Computed substitutions in a 75-residue minibinder against a DUF1311 domain-containing protein

The target is a DUF1311 domain-containing protein from Campylobacterota.

Target sequence: MKKFLLLAIVSLAFADMKTSQIVAIDAIIQTYKSRLACLENNEANFCIDKFPLDQRSDTLAKTFAMSFPKAFYASKLQRDIKILEKQKLCFGRAVSEIEAKKCFNQF

Starting binder sequence: MSEEEKEKELEKEELEILEELAKQLMPRLKEKFAEILKERGVSEEVEEEELDITPEDEKKFWAEYDKVVAELRAQ

Folding the sequences together gives this model.
């Protein structure tokens, strides 16, 4: 009885974490897609400021965009979107906390 | 622990991972990009708009990116 109740509690917390992670990944994907469209006609720093995530992430993005050609930042966004889409699918398929934790590090 | 607190904890953990990757990744990428330009006989001081970066050069850059990421994740 105690082990069964504990497993039920863990299962509910796991499902909640999974949903929260998928929502967060989707928000990042939409931000990156907006930046990609913006880059067609604008500088990278402007697009990052127009479609921000958070101060630390955006500082890293600007550092990359300042260090390399604009086309490389566009390529980075495209690559990161593909990784995030795979990560989202990984979380959607995970049936245990161990499997879900692998989704953070696999990509 | 509330749903919002769980989300903030996960986001914070992801951010820490991203910061560590950036600290170790950027120097390696800058070195690789300089190497690519040197192989083409292009000065590092050349403006971005004046660069003739080929698809092959970009492939070399991303190959190094993938290599460094794999090394860091193996730690």
């Amino acid at each position: 009885m105690k082990k069964f109740l504990l497993l039920a509690i863990v299962s509910l917390a796991f499902a909640d974490m999974k949903t929260s992670q998928i929502v967060a990944i989707d928000a990042i994907i939409q931000t990156y897609k907006s930046r990609l469209a913006c880059l067609e006609n604008n500088e990278a720093n402007f697009c990052i400021d127009k479609f921000p995530l958070d101060q630390r992430s955006d500082t890293l993005a600007k550092t990359f965009a300042m260090s390399f050609p604009k086309a490389f930042y566009a390529s980075k966004l495209q690559r990161d979107i593909k990784i995030l889409e795979k990560q989202k699918l990984c979380f959607g398929r995970a049936v245990s906390e161990i499997e879900a934790k692998k989704c953070f590090n696999q990509f | 622990m509330s749903e919002e607190e769980k989300e903030k904890e996960l986001e914070k953990e992801e951010l820490e991972i991203l910061e560590e990757l950036a600290k170790q990744l950027m120097p390696r990428l800058k070195e690789k990009f300089a190497e690519i330009l040197k192989e083409r006989g292009v000065s590092e001081e050349v403006e971005e708009e004046e660069l003739d970066i080929t698809p092959e050069d970009e492939k070399k850059f991303w190959a190094e990116y993938d290599k460094v990421v794999a090394e860091l994740r193996a730690q």

Every structure and every change in binding described here is computed, and none has been measured in the lab.

The first mutant carries two substitutions in the binder's first helix, K to A at position 6 and L to N at position 15. The predicted effect is neutral, so the starting design stays the current lead. Position 6 has no steady target contact before or after. L15 lies against the target's R56; N15 stays there and adds a hydrogen bond to it. Asparagine is polar, which probably offsets the greasy surface lost with leucine.

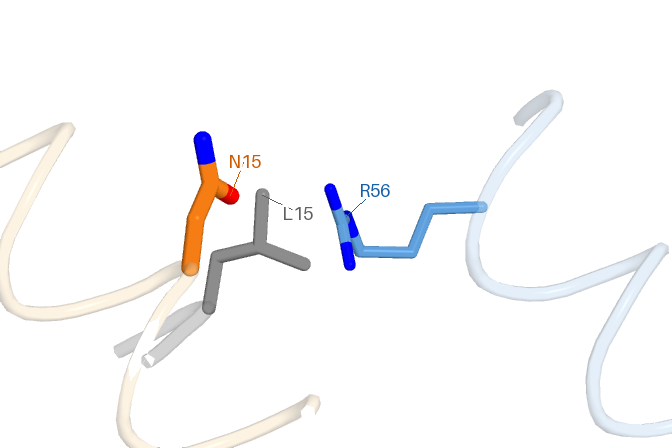
Close-up of L to N at position 15, with the old side chain gray, the new one orange and the target's R56 blue, the old binder laid onto the new pose. Each close-up shows one of several predicted models, with close polar atoms joined by dashes; some don't hold up in repeat predictions, and the text doesn't count them.

The next mutant combines E to D at position 14, F to L at position 33 and Y to K at position 65. It is predicted to bind much more weakly, and the lead is unchanged. In the lead, E14 rests on the target's F104, F33 sits among F68, P69 and F72, and Y65 only grazes K76 and R79. The mutant has no reliable predicted placement, so its new contacts can't be read. One likely factor is the loss of an aromatic ring at 33, though the three changes aren't separated.

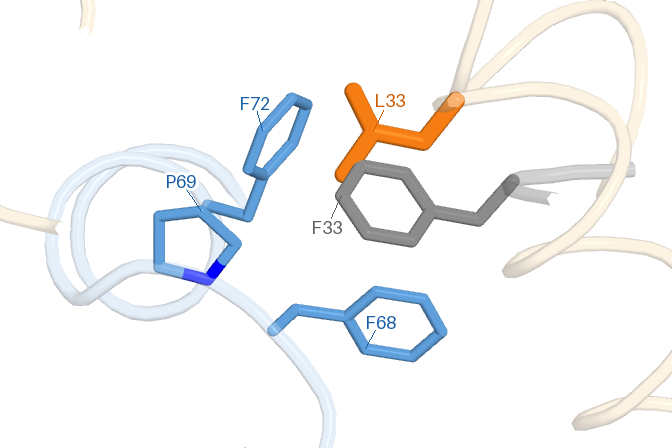
Close-up of F to L at position 33, with the target's F68, P69 and F72.

Two first-helix substitutions follow, E to L at position 14 and L to Y at position 29. This is a far poorer predicted binder, and the lead stands. E14 touches the target's F104 and L29 touches F68 beforehand; afterwards the model can't place the binder with confidence. Tyrosine is bulkier than leucine and may not fit at 29, but the leucine at 14 could equally be at fault.

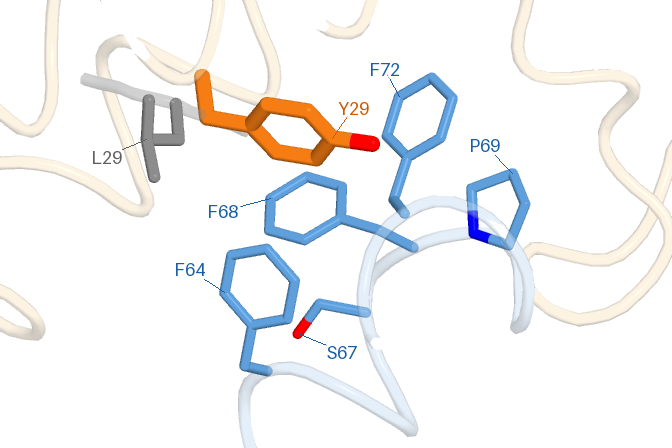
Close-up of L to Y at position 29, with the target's F64, S67, F68, P69 and F72, the variant laid onto the earlier design's pose.

Now the loop and the second helix change together: E to V at position 48, E to T at position 58 and F to V at position 61. The combination is computed to be strongly unfavorable and isn't carried forward. Loop residue E48 makes only slight contact with F68, P69 and K70. E58 lies on F72 and hydrogen-bonds to S75, while F61 reaches F64, F68 and F72. No dependable pose remains. Valine is much smaller than phenylalanine, so it probably covers less of that aromatic patch.

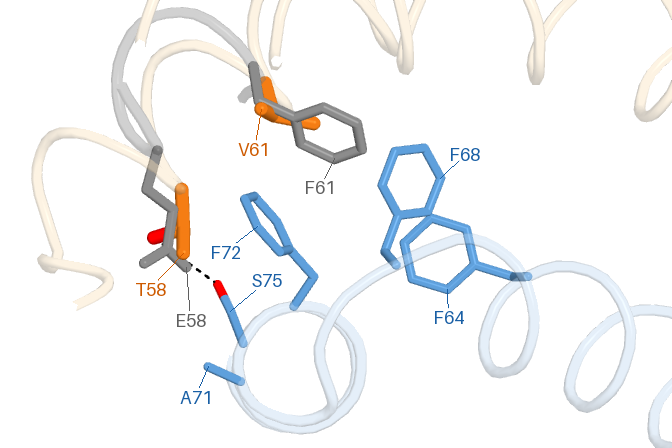
Close-up of E to T at position 58 and F to V at position 61, with the target's F64, F68, A71, F72 and S75.

The following mutant has E to H at position 3, E to K at position 48 and E to L at position 58. Predicted binding is essentially level with the lead, which is kept. H3 brushes D16 of the target. K48 hydrogen-bonds to the backbone of M66 and rests on F68 and P69. L58 still covers F72 and touches S75, but the hydrogen bond to S75 is gone. The gains and losses appear to balance.

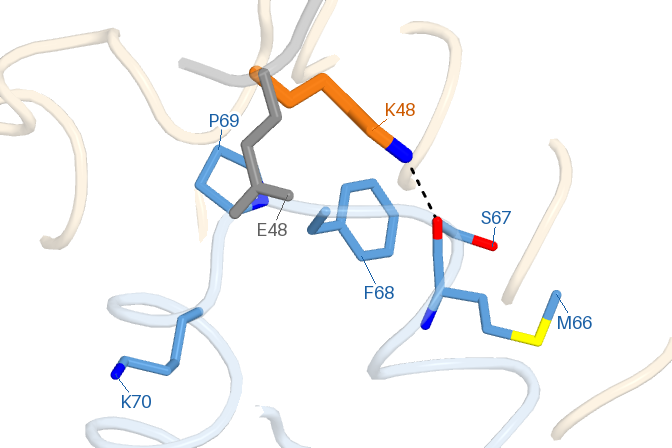
Close-up of E to K at position 48, with the target's M66, S67, F68, P69 and K70.

Three first-helix positions change next: E to W at position 14, M to S at position 26 and K to Y at position 30. Together they are predicted to diminish binding greatly, so the lead remains. M26 touches T63, F64 and F68 on the target, K30 touches F68, and E14 touches F104. The mutant's pose is too uncertain to show what replaces them. Serine is small and polar, likely a poor substitute for methionine against phenylalanine, but the other two changes may contribute.

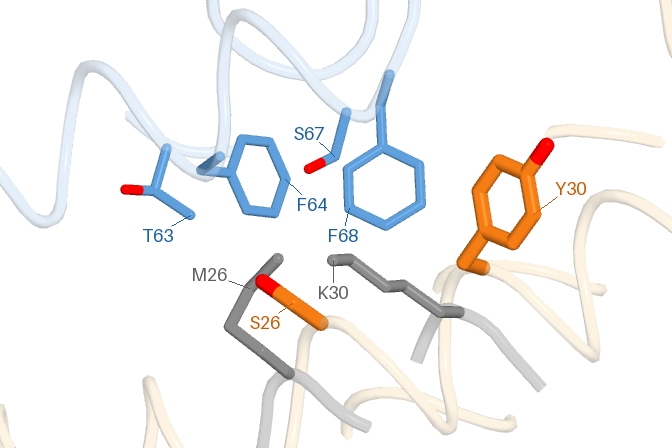
Close-up of M to S at position 26 and K to Y at position 30, with the target's T63, F64, S67 and F68.

The next pair is E to D at position 19 and R to T at position 73, one in each helix. It is a poorer predicted binder and is set aside. D19 keeps the salt bridge to the target's R56 that E19 makes. R73 hydrogen-bonds to the backbone of F107, whereas T73 has no steady contact. The loss of that longer, polar side chain may explain the drop, although the whole pose also shifts.

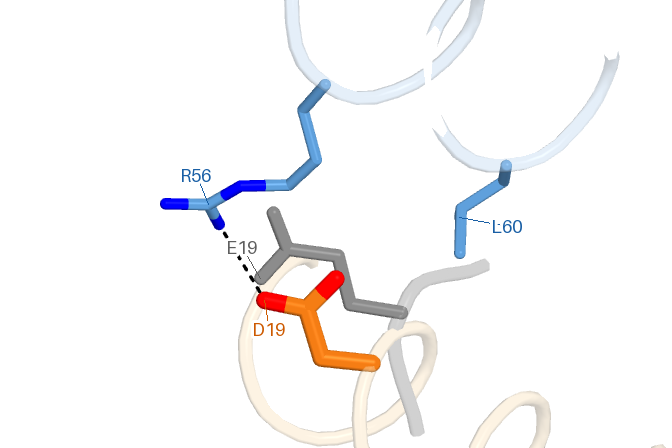
Close-up of E to D at position 19, with the target's R56 and L60.

Another mutant joins L to M at position 10, D to Y at position 66 and R to Q at position 73. The predicted effect is strongly negative, and the lead holds. Before the change, L10 lies on F104, D66 forms a salt bridge with the target's R79, and R73 bonds to the backbone of F107. Afterwards there is no trustworthy pose. Tyrosine is uncharged, so it can't replace the salt bridge, which may be part of the cause.

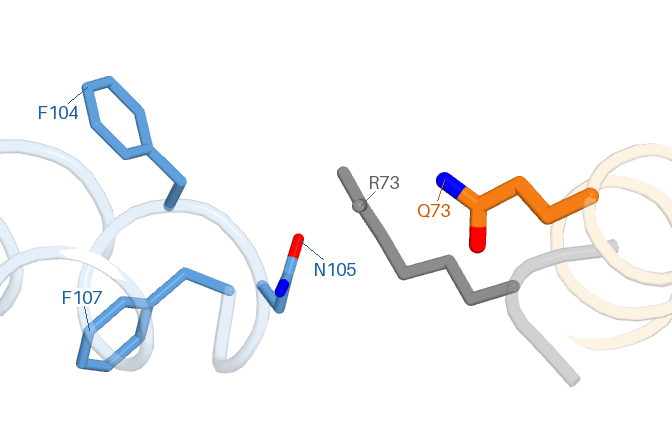
Close-up of R to Q at position 73, with the target's F104, N105 and F107.

Position 66 changes again, D to S, alongside E to P at position 3. The mutant is predicted to bind more weakly and is not kept. Residue 3 has no steady target contact in either version. S66 still hydrogen-bonds to R79, but serine carries no charge, so the weaker attraction to that arginine is a plausible reason.

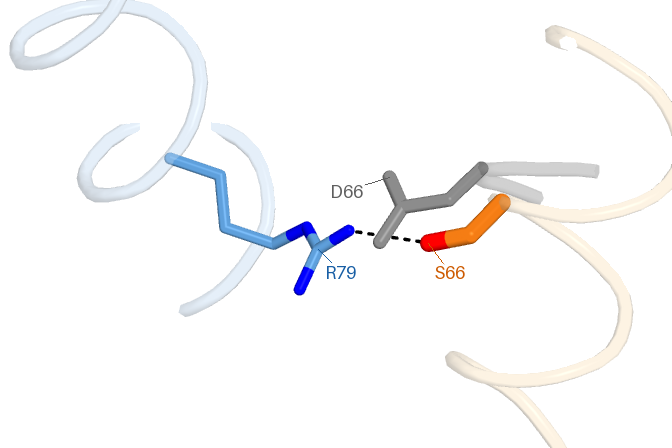
Close-up of D to S at position 66, with the target's R79.

Next come E to Q at position 19, E to V at position 47 and F to M at position 61. This set is computed to be highly unfavorable, leaving the lead in place. E19 has its salt bridge to R56, F61 its contacts with F64, F68 and F72, and E47 nothing steady. The new arrangement can't be modelled firmly. Glutamine lacks glutamate's charge and methionine lacks an aromatic ring; either loss could matter.

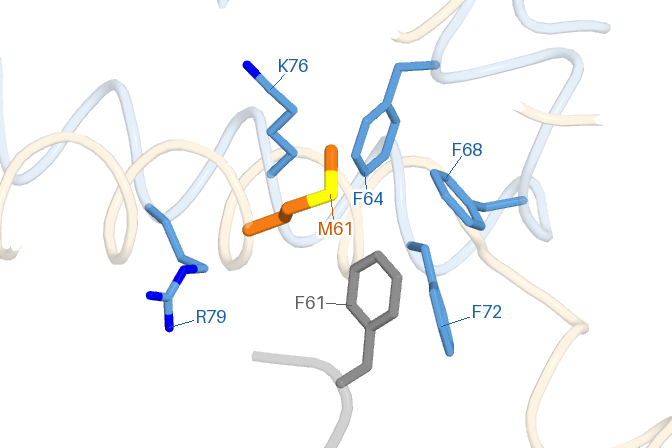
Close-up of F to M at position 61, with the target's F64, F68, F72, K76 and R79, the variant laid onto the earlier design's pose.

The first helix then takes E to L at position 19, Q to K at position 24 and E to P at position 31. It is a much poorer predicted binder, and the lead does not change. Only E19 has a steady target contact to lose, with R56; positions 24 and 31 have none. No firm pose emerges. Proline generally disrupts the middle of a helix, so P31 is a suspect, though not an isolated one.

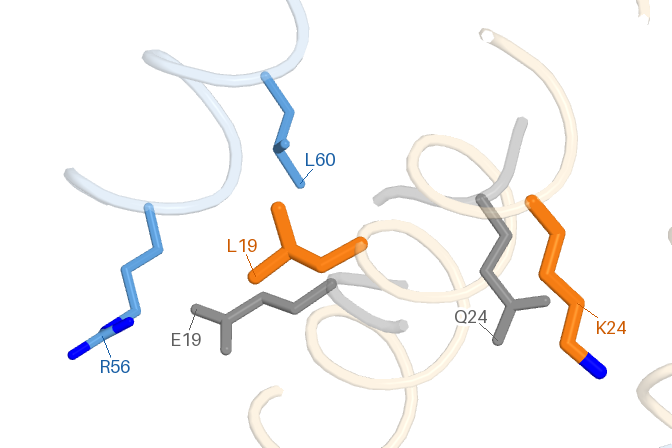
Close-up of E to L at position 19 and Q to K at position 24, with the target's R56 and L60, the variant laid onto the earlier design's pose.

Two more first-helix substitutions are K to E at position 12 and P to A at position 27. This mutant is predicted to bind more tightly and becomes the current lead. Neither residue touches the target before or after, so any benefit is indirect. Alanine suits a helix better than proline, which may help the helix settle. The pose shifts: L15 gains Q55, E19 gains T59 and A22 gains T63, while F33 loses F68 and P69 but keeps F72.

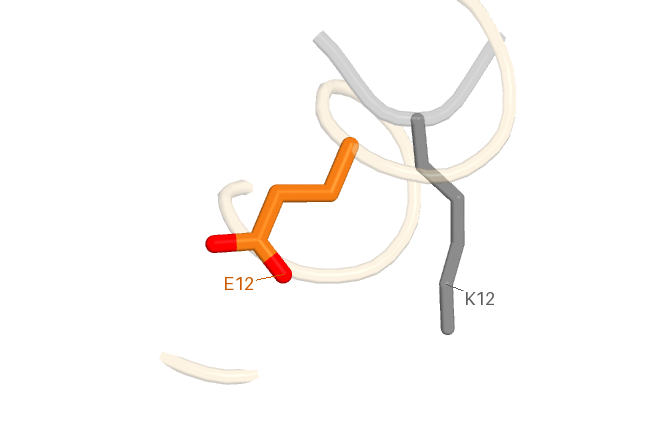
Close-up of K to E at position 12, with no target residue close enough to be drawn, the old binder laid onto the new pose.

On this new lead, the substitutions are K to R at position 30, F to W at position 61 and Y to F at position 65. The predicted effect is negative, so the lead is retained. R30 keeps the contacts with S67 and F68 and adds a hydrogen bond to the backbone of S67. W61 still meets F64, F68 and F72, and F65 still meets F64. These contacts don't explain the loss.

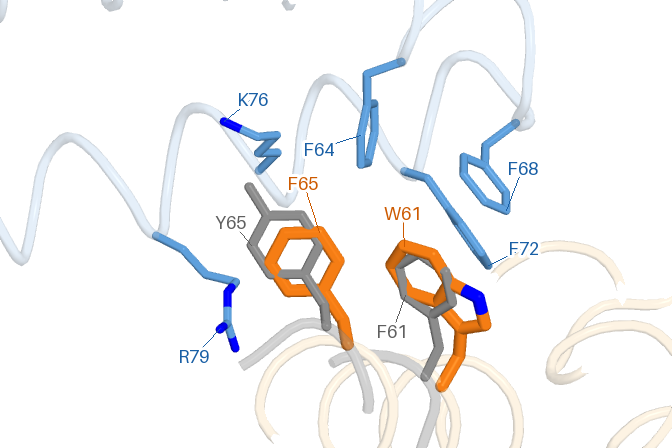
Close-up of F to W at position 61 and Y to F at position 65, with the target's F64, F68, F72, K76 and R79.

The next mutant alters two aromatic positions, F to M at position 33 and F to Y at position 61. Binding is predicted to be far weaker, and the mutant is dropped. F33 touches F72 in the lead, and F61 touches F64, F68 and F72; the mutant's placement is unclear. Tyrosine keeps the ring but adds a polar hydroxyl, possibly unwelcome in a greasy patch, while methionine removes the ring at 33.

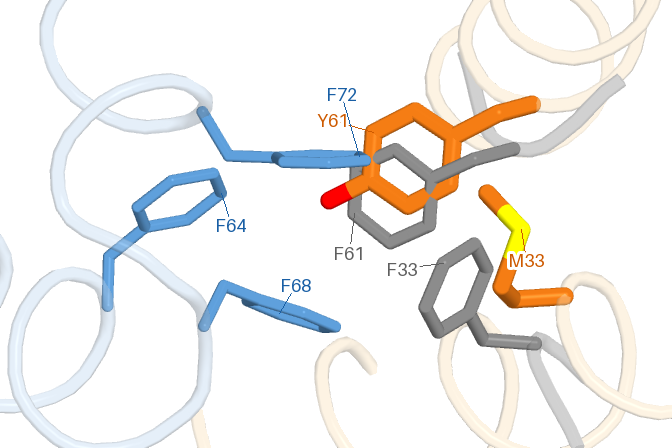
Close-up of F to Y at position 61 and F to M at position 33, with the target's F64, F68 and F72.

Then come M to Q at position 26, F to L at position 61 and R to Y at position 73. The trio is computed to be unfavorable, and the lead persists. Q26 hydrogen-bonds to the backbone of L60 but keeps only F64 of M26's four neighbors, T63, F64, S67 and F68. L61 keeps only F72, and Y73 loses the bond to F107's backbone. The binder sits differently, and the reduced nonpolar contact probably costs it.

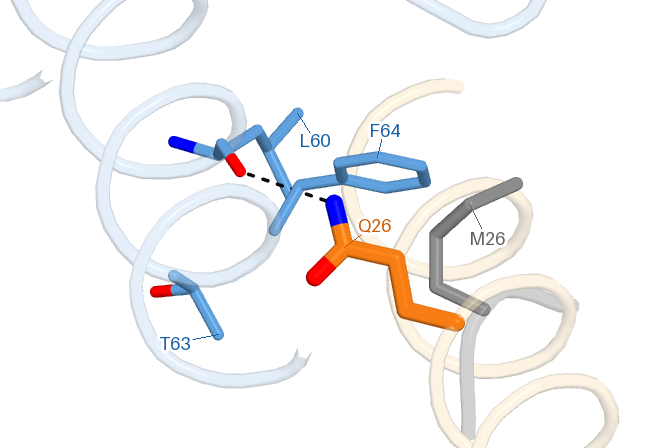
Close-up of M to Q at position 26, with the target's L60, T63 and F64, the old binder laid onto the new pose.

Three first-helix changes are grouped next: A to P at position 22, L to I at position 29 and K to R at position 30. They are predicted to diminish binding severely, so none is adopted. Yet P22 keeps T63 and adds L60, I29 keeps F68, and R30 keeps S67 and F68. Elsewhere, L18 loses L60 and E19 loses T59. Local contacts alone don't account for so large a drop; a proline inside the helix is a reasonable suspect.

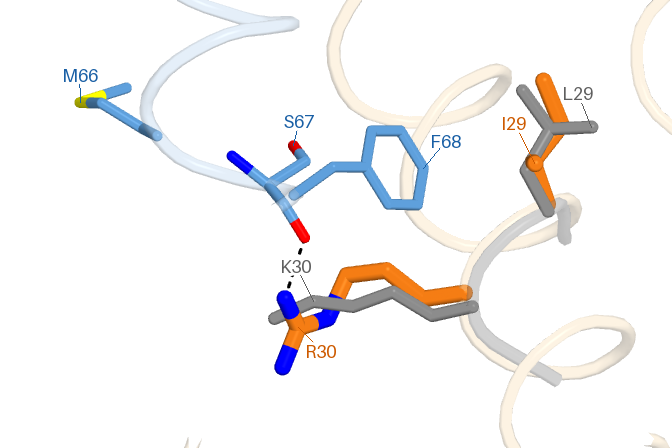
Close-up of K to R at position 30 and L to I at position 29, with the target's M66, S67 and F68.

E to L at position 19 and Q to K at position 24 now return without the proline at 31. The mutant is predicted to bind about as well as the lead, which is left as it is. L19 trades T59 for R56 and L60, while K24 still touches nothing steadily. F33 regains F68 and P69, but L18 loses R56 and L60. The exchange looks even, and it strengthens the suspicion about P31, although the background differs.

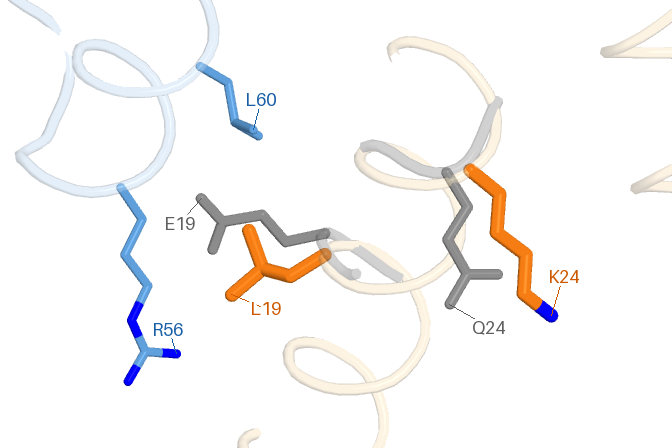
Close-up of E to L at position 19 and Q to K at position 24, with the target's R56 and L60, the old binder laid onto the new pose.

A further mutant has L to F at position 15, L to E at position 18 and E to L at position 48. It is a better predicted binder and replaces the lead. F15 keeps R56 but loses Q55, and E18 gives up L18's contacts with R56 and L60. In the loop, L48 gains F68, where E48 had no steady contact. Pairing nonpolar leucine with phenylalanine is a likely help, but the three changes aren't separated. F33 also regains F68 and P69.

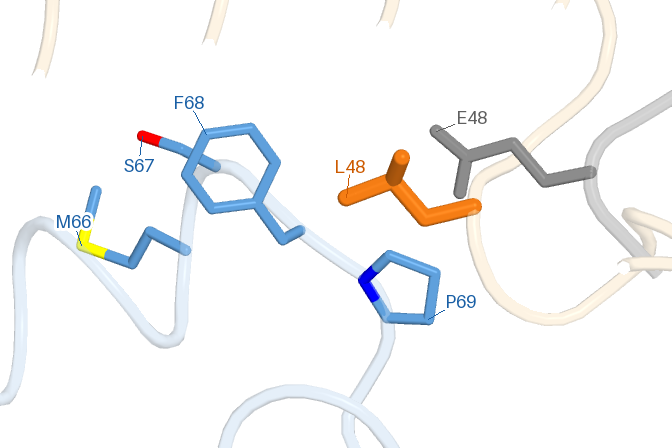
Close-up of E to L at position 48, with the target's M66, S67, F68 and P69.

With that lead, E to P at position 44 and E to Y at position 58 are combined. The result is predicted to bind more weakly, and the lead stays. P44, in the loop, has no steady target contact, like E44. Y58 keeps F72 and gains A71 but loses the hydrogen bond to S75, which W62 picks up instead. The contacts give no clear reason for the loss.

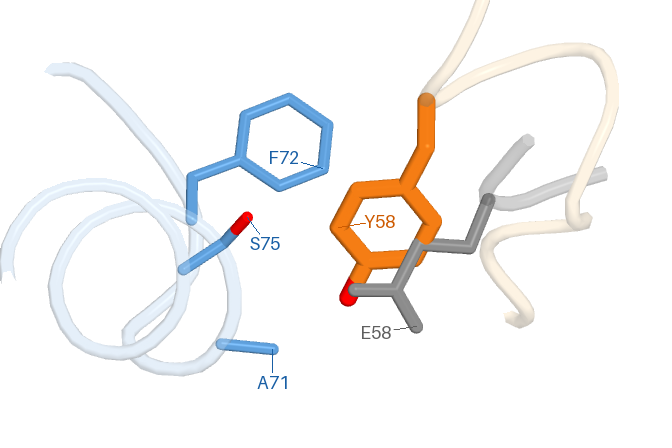
Close-up of E to Y at position 58, with the target's A71, F72 and S75.

The best design overall is therefore the mutant with F15, E18 and L48, which also carries E12 and A27. It is predicted to bind far more tightly than the starting design.

Final binder sequence: MSEEEKEKELEEEEFEIEEELAKQLMARLKEKFAEILKERGVSEEVELEELDITPEDEKKFWAEYDKVVAELRAQ

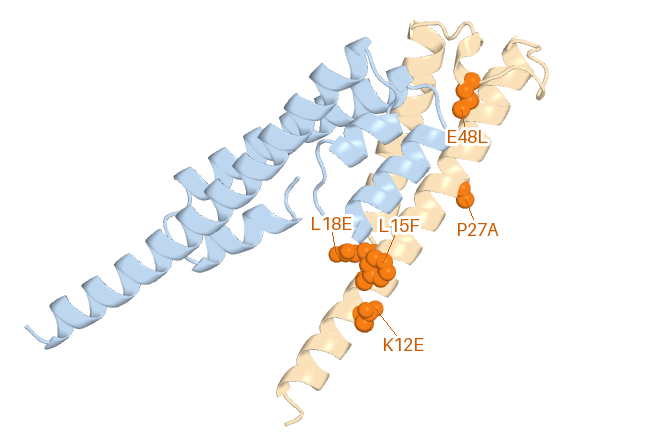
The whole final complex, with the target pale blue, the binder pale orange and the side chains that differ from the start shown as orange spheres.

The predictions favor a binder that covers the target's greasy patch of F64, F68 and F72. Binder positions 26, 29, 33, 48, 53 and 61 carry much of that contact and call for nonpolar side chains. Phenylalanine is the safest choice at 61: V, M, W, Y and L all appear in weaker mutants, though always with other changes, and W kept the same contacts. F33 and M26 also look worth keeping, with the same caveat. Leucine at 48 belongs to the best design, and lysine there is tolerated.

Around the patch, polar partners matter. An acid at 66 suits the target's R79, and arginine at 73 reaches the backbone near its end; every replacement tried at either position came in a weaker mutant. W62, never changed, spans F64, F72, S75, K76 and R79. E58 touches F72 and S75, and leucine there is tolerated in one combination. Near R56, position 15 accepts N or F, and position 19 accepts leucine in one background, so a salt bridge there does not seem essential.

What to avoid is less certain, because the substitutions came in groups. Proline within the first helix is suspect at 22 and 31, and the mutant that removed it at 27 improved. Changes at 14 to D, L or W all came in much weaker mutants, but never alone. The gain with E12 and A27 is a reminder that residues without target contacts can still matter to predicted binding.